Target: glycine cleavage system regulatory protein, from bacteria

Target sequence: MRRMTTTSEPEVFLVLSCLGPDRTGIVAEVTHYLTERGANVEDSRMAVLGGEFGILLLASGPPGAIEAVERETESLTRATGLTVQSRRTKSPESHRRAATIPCVISVDALDHEGIVRAVSRALHGVGVNIVSLETSAYEAPVTGSQLFRMEARVDVPAGVTVTQLRKAMDAVAETENLDIDVRSLIKG

Starting binder: SEEELEKFYDLIDKILKHLTPEEMKKFAAFVEVLIEFYNNNKEMLKVLIKVLKRIKKKGYSSVFKVNQ

A model of the two together, with the target as the first chain:
């Protein structure tokens, strides 16, 4: 018998990260790699831009299936040309860090040069990582000047306070002559 | 490393400088996934930098065209 004998064993969770040149059928190849080894695809996030492809897959399965996924990533690289990495992770129910505070940093400026670099450097200095970025541009109705808006979402870890984050952003705002707002997404 | 992380965000800045508002939206959506790669596995950072360098090298009209 070639099928795995199913029991109520603990599930192991793994993130498979693949990045590189896009091509036809690449999503199917990456998902097949997981399912062929007995892992289930729980969730995925992907992006394509200009022939560049990235996918993050949250996989689950018995320990043996996840070990096979971890062990054999080089074969996926050879088949797809993608850079492949895997990392064990917690179940979806406990995936969020219990002690993080989600915040949004909003920047408005006349010029967008160097804003991402300045904000990211200051965030790193206080131990805060960016989770996502949004950017947009618009024209001021009266002057016609182009205005730039950046919003960075961050998760503030244990050991760092929102006050410390605000102080760091205030320093950037003063030094770079920017309009920066910091708000917590946690409701009262 | 701290130097590599600074280079990653510096490349994002440099690319954004040359984009139209519509291109900024597409690029930002892609960057969000790249940031998630880094936050999930810090060892991906060198690969993420290479991806941004390839995008910059290809030229922005080519990168953001839906059809060719």
């Amino acid at each position: 018998m070639r099928r795995m004998t199913t029991t109520s064993e603990p599930e192991v969770f793994l993130v498979l990260s693949c990045l590189g040149p896009d091509r036809t059928g690449i999503v199917a190849e990456v998902t097949h790699y997981l399912t062929e080894r007995g892992a289930n695809v729980e969730d995925s996030r992907m992006a394509v831009l200009g022939g560049e492809f990235g996918i993050l897959l949250l996989a689950s399965g018995p320990p043996g299936a996840i070990e096979a996924v971890e062990r054999e990533t080089e074969s996926l690289t050879r088949a797809t040309g993608l850079t492949v990495q895997s990392r064990r992770t917690k179940s979806p129910e406990s995936h969020r860090r219990a002690a993080t505070i989600p915040c949004v940093i909003s920047v408005d400026a006349l010029d967008h040069e160097g804003i991402v670099r300045a904000v990211s450097r200051a965030l790193h200095g206080v131990g805060v990582n960016i989770v996502s970025l949004e950017t947009s541009a618009y024209e001021a109705p009266v002057t016609g000047s182009q205005l730039f808006r950046m919003e960075a979402r961050v998760d503030v870890p244990a050991g760092v306070t929102v006050t410390q984050l605000r102080k760091a952003m205030d320093a950037v705002a003063e030094t770079e002559n920017l309009d920066i707002d910091v708000r917590s997404l946690i409701k009262g | 490393s701290e130097e590599e992380l600074e280079k990653f965000y510096d490349l994002i800045d440099k690319i954004l400088k040359h984009l139209t508002p519509e291109e900024m939206k597409k690029f930002a959506a892609f960057v969000e996934v790249l940031i998630e790669f880094y936050n999930n596995n810090k060892e991906m950072l060198k690969v993420l930098i290479k991806v941004l360098k390839r995008i910059k090298k290809k030229g922005y009209s080519s990168v953001f065209k839906v059809n060719q």

Every structure and effect on binding here is a prediction model's educated guess, and none has been measured.

## Trial 1: position 40

What happens when the binder's Asn40, in helix 2, changes to Glu?

Prediction: The variant is far less likely to bind, by the model, so the starting design remains the parent. Asn40 rests against the target's Val15 and Leu56 and hydrogen-bonds to its Arg87. Glu might seem to suit that arginine, but the variant has no reliable pose, and the old contacts don't explain why.

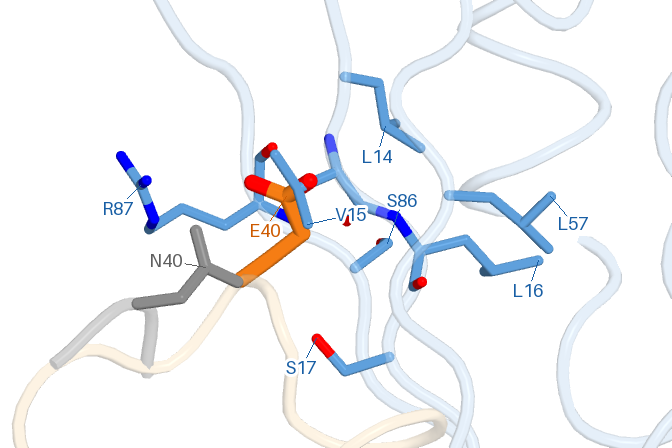
Asn40 to Glu, overlaid on the parent's pose near the target's Val15 and Arg87, with the old side chain gray, the new one orange and target residues blue. Each close-up shows one of several predicted models, with close polar atoms joined by dashes; the discussion ignores those that don't recur across predictions.

## Trial 2: position 21

How does the binder fare with Pro21 to Asn?

Prediction: It ranks far worse, and the edit is dropped. Pro21 lies against the target's Ala137, and with Asn the model cannot place the binder confidently. Proline's rigid ring may help set the start of helix 2.

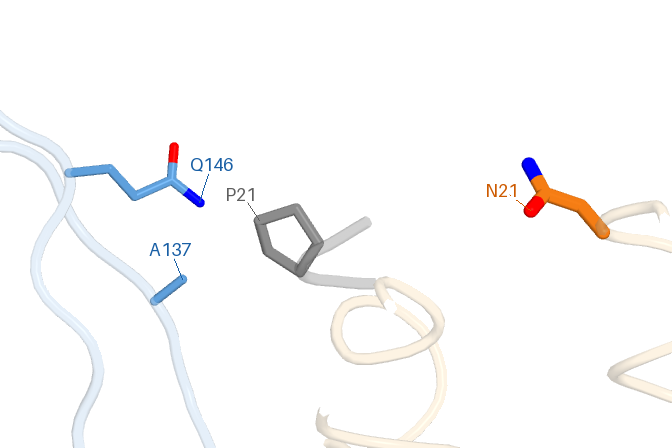
Pro21 to Asn, overlaid on the parent's pose beside the target's Ala137 and Gln146.

## Trial 3: positions 40 and 43

What if Asn40 to Glu comes with Glu43 to Asn?

Prediction: This is a better predicted binder, and it becomes the parent. Glu40 keeps the packing and backbone hydrogen bond of Asn40 and forms a salt bridge with the target's Arg87. The binder's Asn41 switches its hydrogen bond from the target's Gln85 to Ser17. Since Glu40 alone fared poorly, the edit at 43 matters here, though contacts don't show how: both Glu and Asn only graze the target's Gln85.

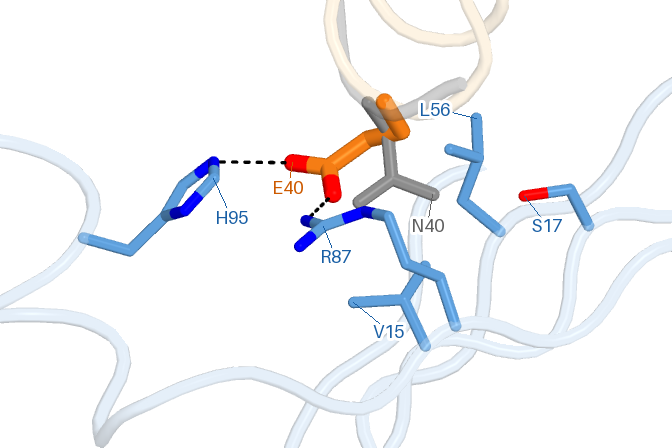
Asn40 to Glu among the target's Val15, Leu56 and Arg87.

## Trial 4: positions 13 and 38

What comes of Asp13 to Gln together with Tyr38 to Phe?

Prediction: The pair ranks far worse and is discarded. No dependable pose emerges. In helix 1, Asp13 hydrogen-bonds to the target's backbone from Gly114 to Arg117, where a helix begins. A short, negative side chain suits the exposed amides at such a spot, so its loss is the likelier cause. Tyr38 only brushes the target's Asn129, but its edit is not tested separately.

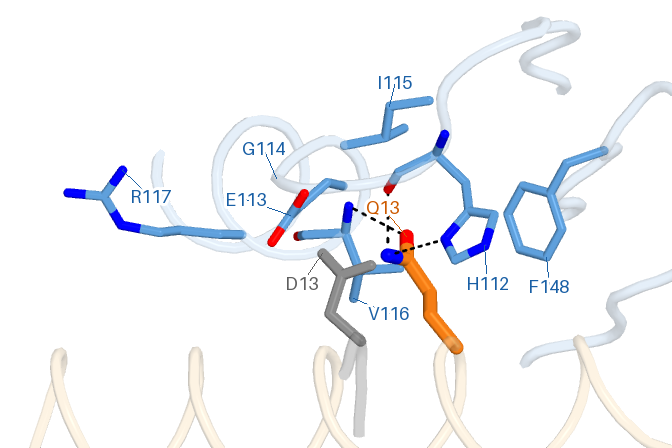
Asp13 to Gln beside the target's Gly114, Ile115, Val116 and Arg117.

## Trial 5: positions 10 and 13

How about Asp10 to Pro with Asp13 to Met?

Prediction: By the model, binding is far less likely, and the parent stands. Again the pose is uncertain. Pro cannot make Asp10's salt bridge with the target's Arg117 and may distort helix 1, while Met cannot replace Asp13's hydrogen bonds. Either could account for the result.

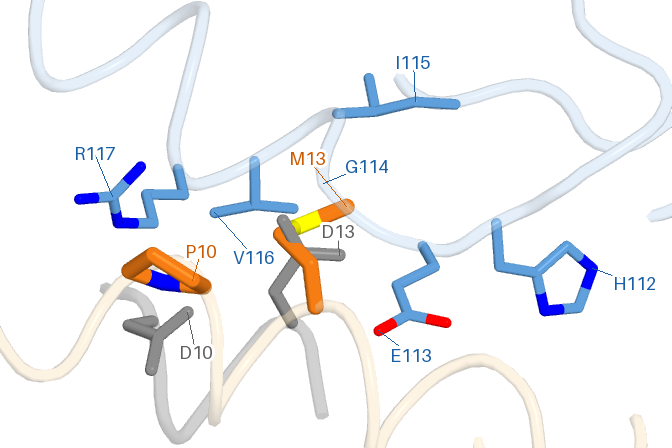
Asp10 to Pro and Asp13 to Met, overlaid on the parent's pose near the target's Gly114 to Arg117.

## Trial 6: positions 16 and 17

What do Leu16 to Arg and Lys17 to Ala do in helix 1?

Prediction: They make a far poorer predicted binder and are not kept. Arg16 retains Leu's contact with the target's Thr135 and reaches its Phe148, putting a charge beside a hydrophobic ring. Ala17 gives up the salt bridge to the target's Glu113, and the binder's Pro21 loses touch with the target's Ala137. Both edits may contribute.

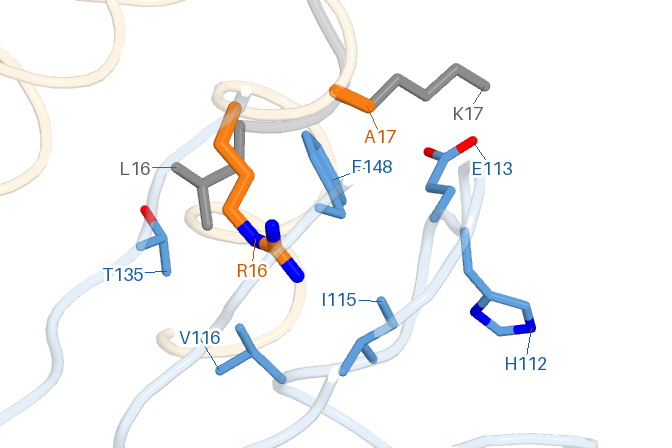
Leu16 to Arg and Lys17 to Ala near the target's Glu113, Thr135 and Phe148.

## Trial 7: positions 2 and 30

Where do Glu2 to Arg and Phe30 to Trp leave the design?

Prediction: It ranks worse, so the parent stays. Glu2 leans on the target's His124, which Arg scarcely reaches. Trp30 covers the target's Ala47, Val48 and Leu49 as Phe does, but misses Glu52. The larger ring appears to add nothing, though the two effects cannot be separated.

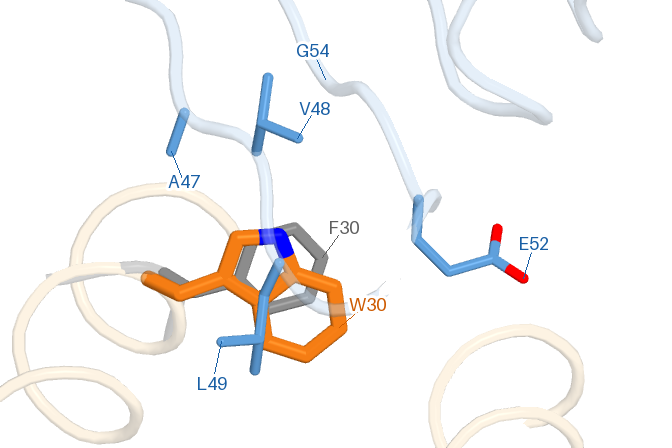
Phe30 to Trp against the target's Ala47, Val48, Leu49 and Glu52.

## Trial 8: positions 30 and 42

What follows from Phe30 to Ile plus Lys42 to Ser?

Prediction: The variant ranks far worse and is set aside. The model finds no trustworthy placement. Lys42 has only a glancing contact with the target's Asn129, so suspicion falls mainly on Ile30, which may be too small to cover the hydrophobic strand beneath Phe.

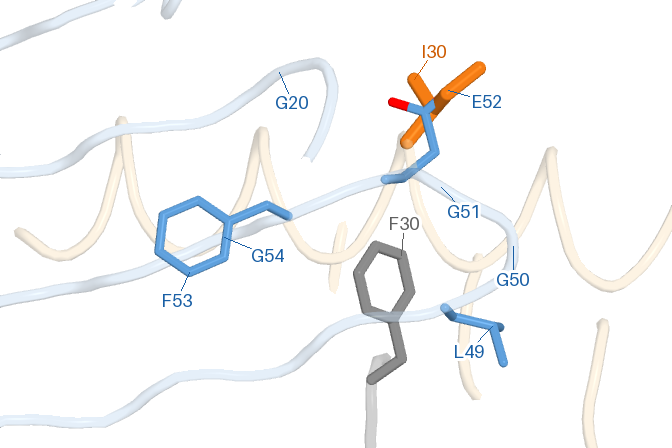
Phe30 to Ile, overlaid on the parent's pose near the target's Leu49, Glu52 and Gly54.

## Trial 9: positions 37 and 41

What is the effect of Phe37 to Gly with Asn41 to Asp?

Prediction: The result is a far poorer predicted binder, leaving the parent unchanged. Phe37 spans the target's strands at Ser17 to Leu19 and Gly54 to Leu56, whereas Gly hardly meets Leu56. Asp41 lacks Asn's hydrogen bond to the target's Ser17, and the binder's Glu40 loses its salt bridge. Emptying this hydrophobic site is probably costly, and glycine may also loosen helix 2.

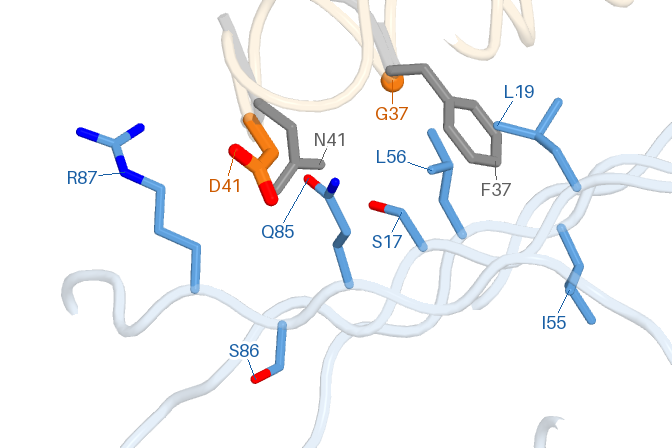
Phe37 to Gly and Asn41 to Asp near the target's Ser17, Leu19, Leu56 and Arg87.

## Trial 10: positions 32 and 33

How do Glu32 to Gln and Val33 to Leu play out in helix 2?

Prediction: The design is more likely to bind, by the model, and both edits carry forward. Gln32 trades a salt bridge with the target's Arg45 for hydrogen bonds to its backbone at Val131 and Leu133. An amide can both donate and accept such bonds, which suits a strand edge. Leu33 keeps Val's contacts with the target's Met46, Ala47 and Gly54 and extends to Arg45 and Leu56. Either edit, or both, may supply the gain.

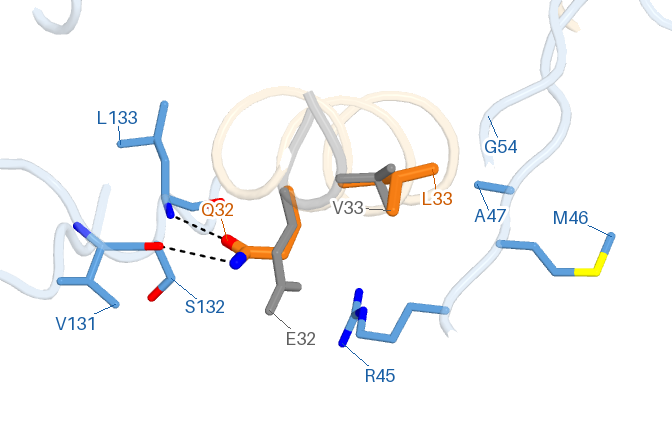
Glu32 to Gln and Val33 to Leu among the target's Arg45, Ala47, Val131 and Leu133.

## Trial 11: position 24

What does Met24 to Phe do on its own?

Prediction: It ranks far worse, and Met stays. Phe keeps the contacts with the target's Ser136, Ala137 and Phe148 and adds Thr135, while the binder's Asp13 stops packing against the target's Arg117. The rigid ring may fit less well than flexible Met, but the contacts hardly explain so large a drop.

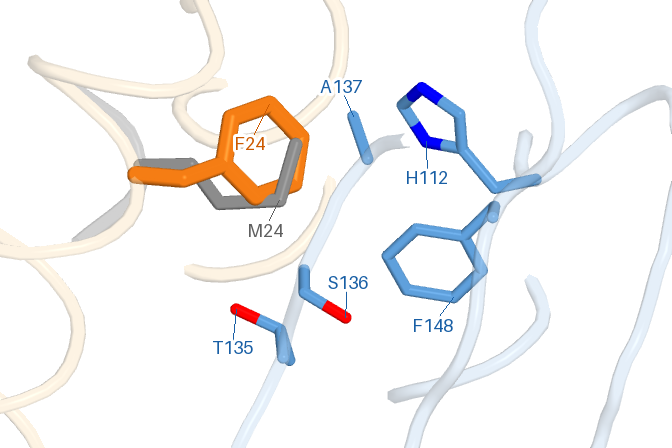
Met24 to Phe beside the target's Thr135, Ser136, Ala137 and Phe148.

## Trial 12: position 37

And what of Phe37 to Met?

Prediction: This single edit gives a better predicted binder, the new parent. Met holds on to the target's Leu19, Gly54, Ile55 and Leu56 while releasing Ser17 and Cys18. Nearby, the binder's Asn41 settles against the target's Arg87, though its Asn39 loses a hydrogen bond to the target's Asn129. A flexible hydrophobic chain may fit these strands more comfortably than a ring.

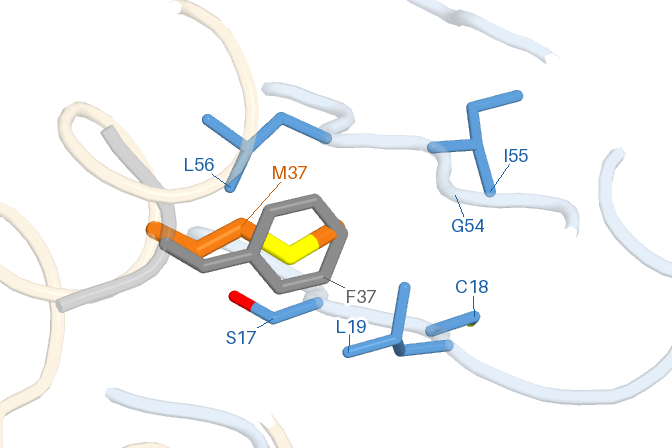
Phe37 to Met over the target's Leu19, Gly54, Ile55 and Leu56.

## Trial 13: positions 26 and 37

What happens with Lys26 to Arg and Met37 to Tyr?

Prediction: Binding becomes far less likely, by the model, and neither edit is kept. Both Lys and Arg at 26 merely skim the target's Leu49. Tyr37 hydrogen-bonds to the backbone of the target's Ser17 but abandons Gly54 to Leu56. Phe reached both strands, so the hydroxyl may be drawing the ring out of place.

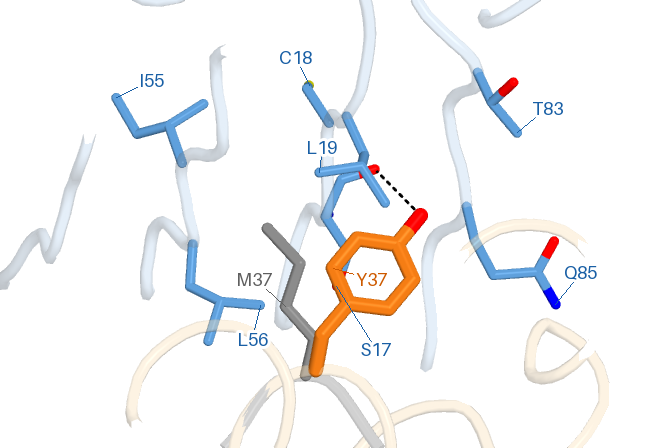
Met37 to Tyr near the target's Ser17, Cys18, Leu19 and Leu56.

## Trial 14: positions 16 and 33

How does Leu16 to Lys fare alongside Leu33 to Ile?

Prediction: The combination ranks worse, and the parent is retained. Lys16 has no lasting hold on the target, where Leu touched Thr135, and the binder's Tyr9, Asp10 and Asp13 each lose a contact. Ile33, branched near the backbone like Val, falls short of the target's Leu56. Either loss of packing could matter.

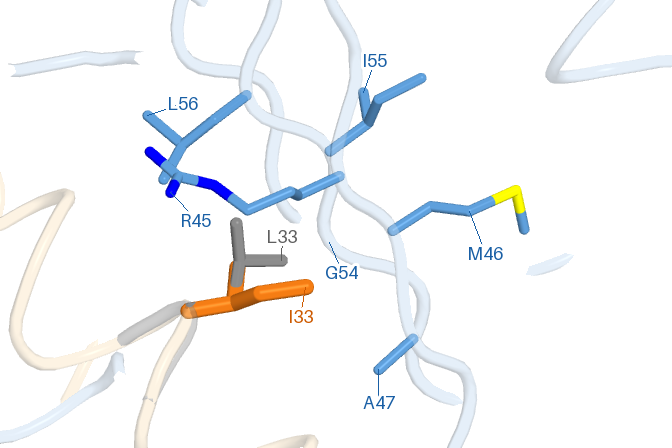
Leu33 to Ile, with the parent overlaid on the new pose, near the target's Arg45, Ala47 and Leu56.

## Trial 15: positions 43 and 51

What do Asn43 to Asp and Val51 to Glu bring to helix 3?

Prediction: The variant ranks about the same, so the parent stays. Asp43, like Asn, only grazes the target's Gln85. Glu51 keeps Val's packing on the target's Leu19 and Glu52 but brings two negative charges together, and the binder's Glu40 loses its salt bridge. The contacts don't reveal why this is tolerated.

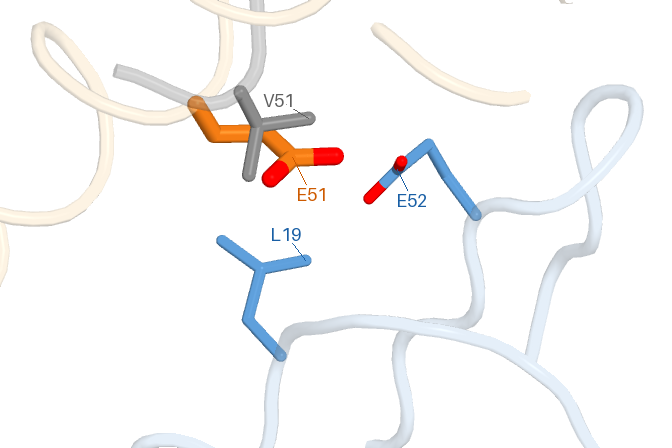
Val51 to Glu beside the target's Leu19 and Glu52.

## What the predictions favor

The best design comes from trial 12 and carries Glu32 to Gln, Val33 to Leu, Phe37 to Met, Asn40 to Glu and Glu43 to Asn. It is a far better predicted binder than the start, with a confidently modelled interface.

Final binder: SEEELEKFYDLIDKILKHLTPEEMKKFAAFVQLLIEMYNENKNMLKVLIKVLKRIKKKGYSSVFKVNQ

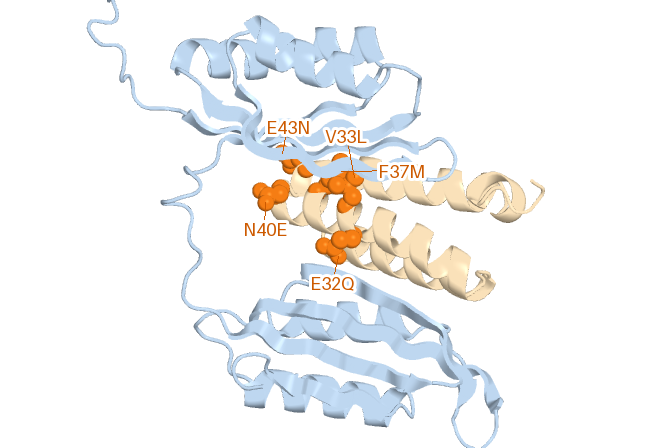
The final complex, with the target pale blue, the binder pale orange and side chains that differ from the start as orange spheres.

Along helix 2, the predictions favor hydrophobic side chains of the right shape against the target's strands: Met24, Phe30, Leu33 and Met37. Polar groups complete that surface, with Gln32 bonding to the target's backbone and Glu40 pairing with its Arg87, an edit favored together with Asn43 but not alone.

In helix 1, they favor keeping Asp13 at the start of the target's helix, Leu16 against the target's Thr135, and Asp10 and Lys17 opposite the target's Arg117 and Glu113. These preferences come from paired edits, so each is less certain.

The predictions argue against Asn in place of Pro21 and against Phe at 24. More tentatively, they disfavor a positive charge at 16, Trp or Ile at 30, and Gly or Tyr at 37. Fit appears to matter more on this target than bulk or extra contacts.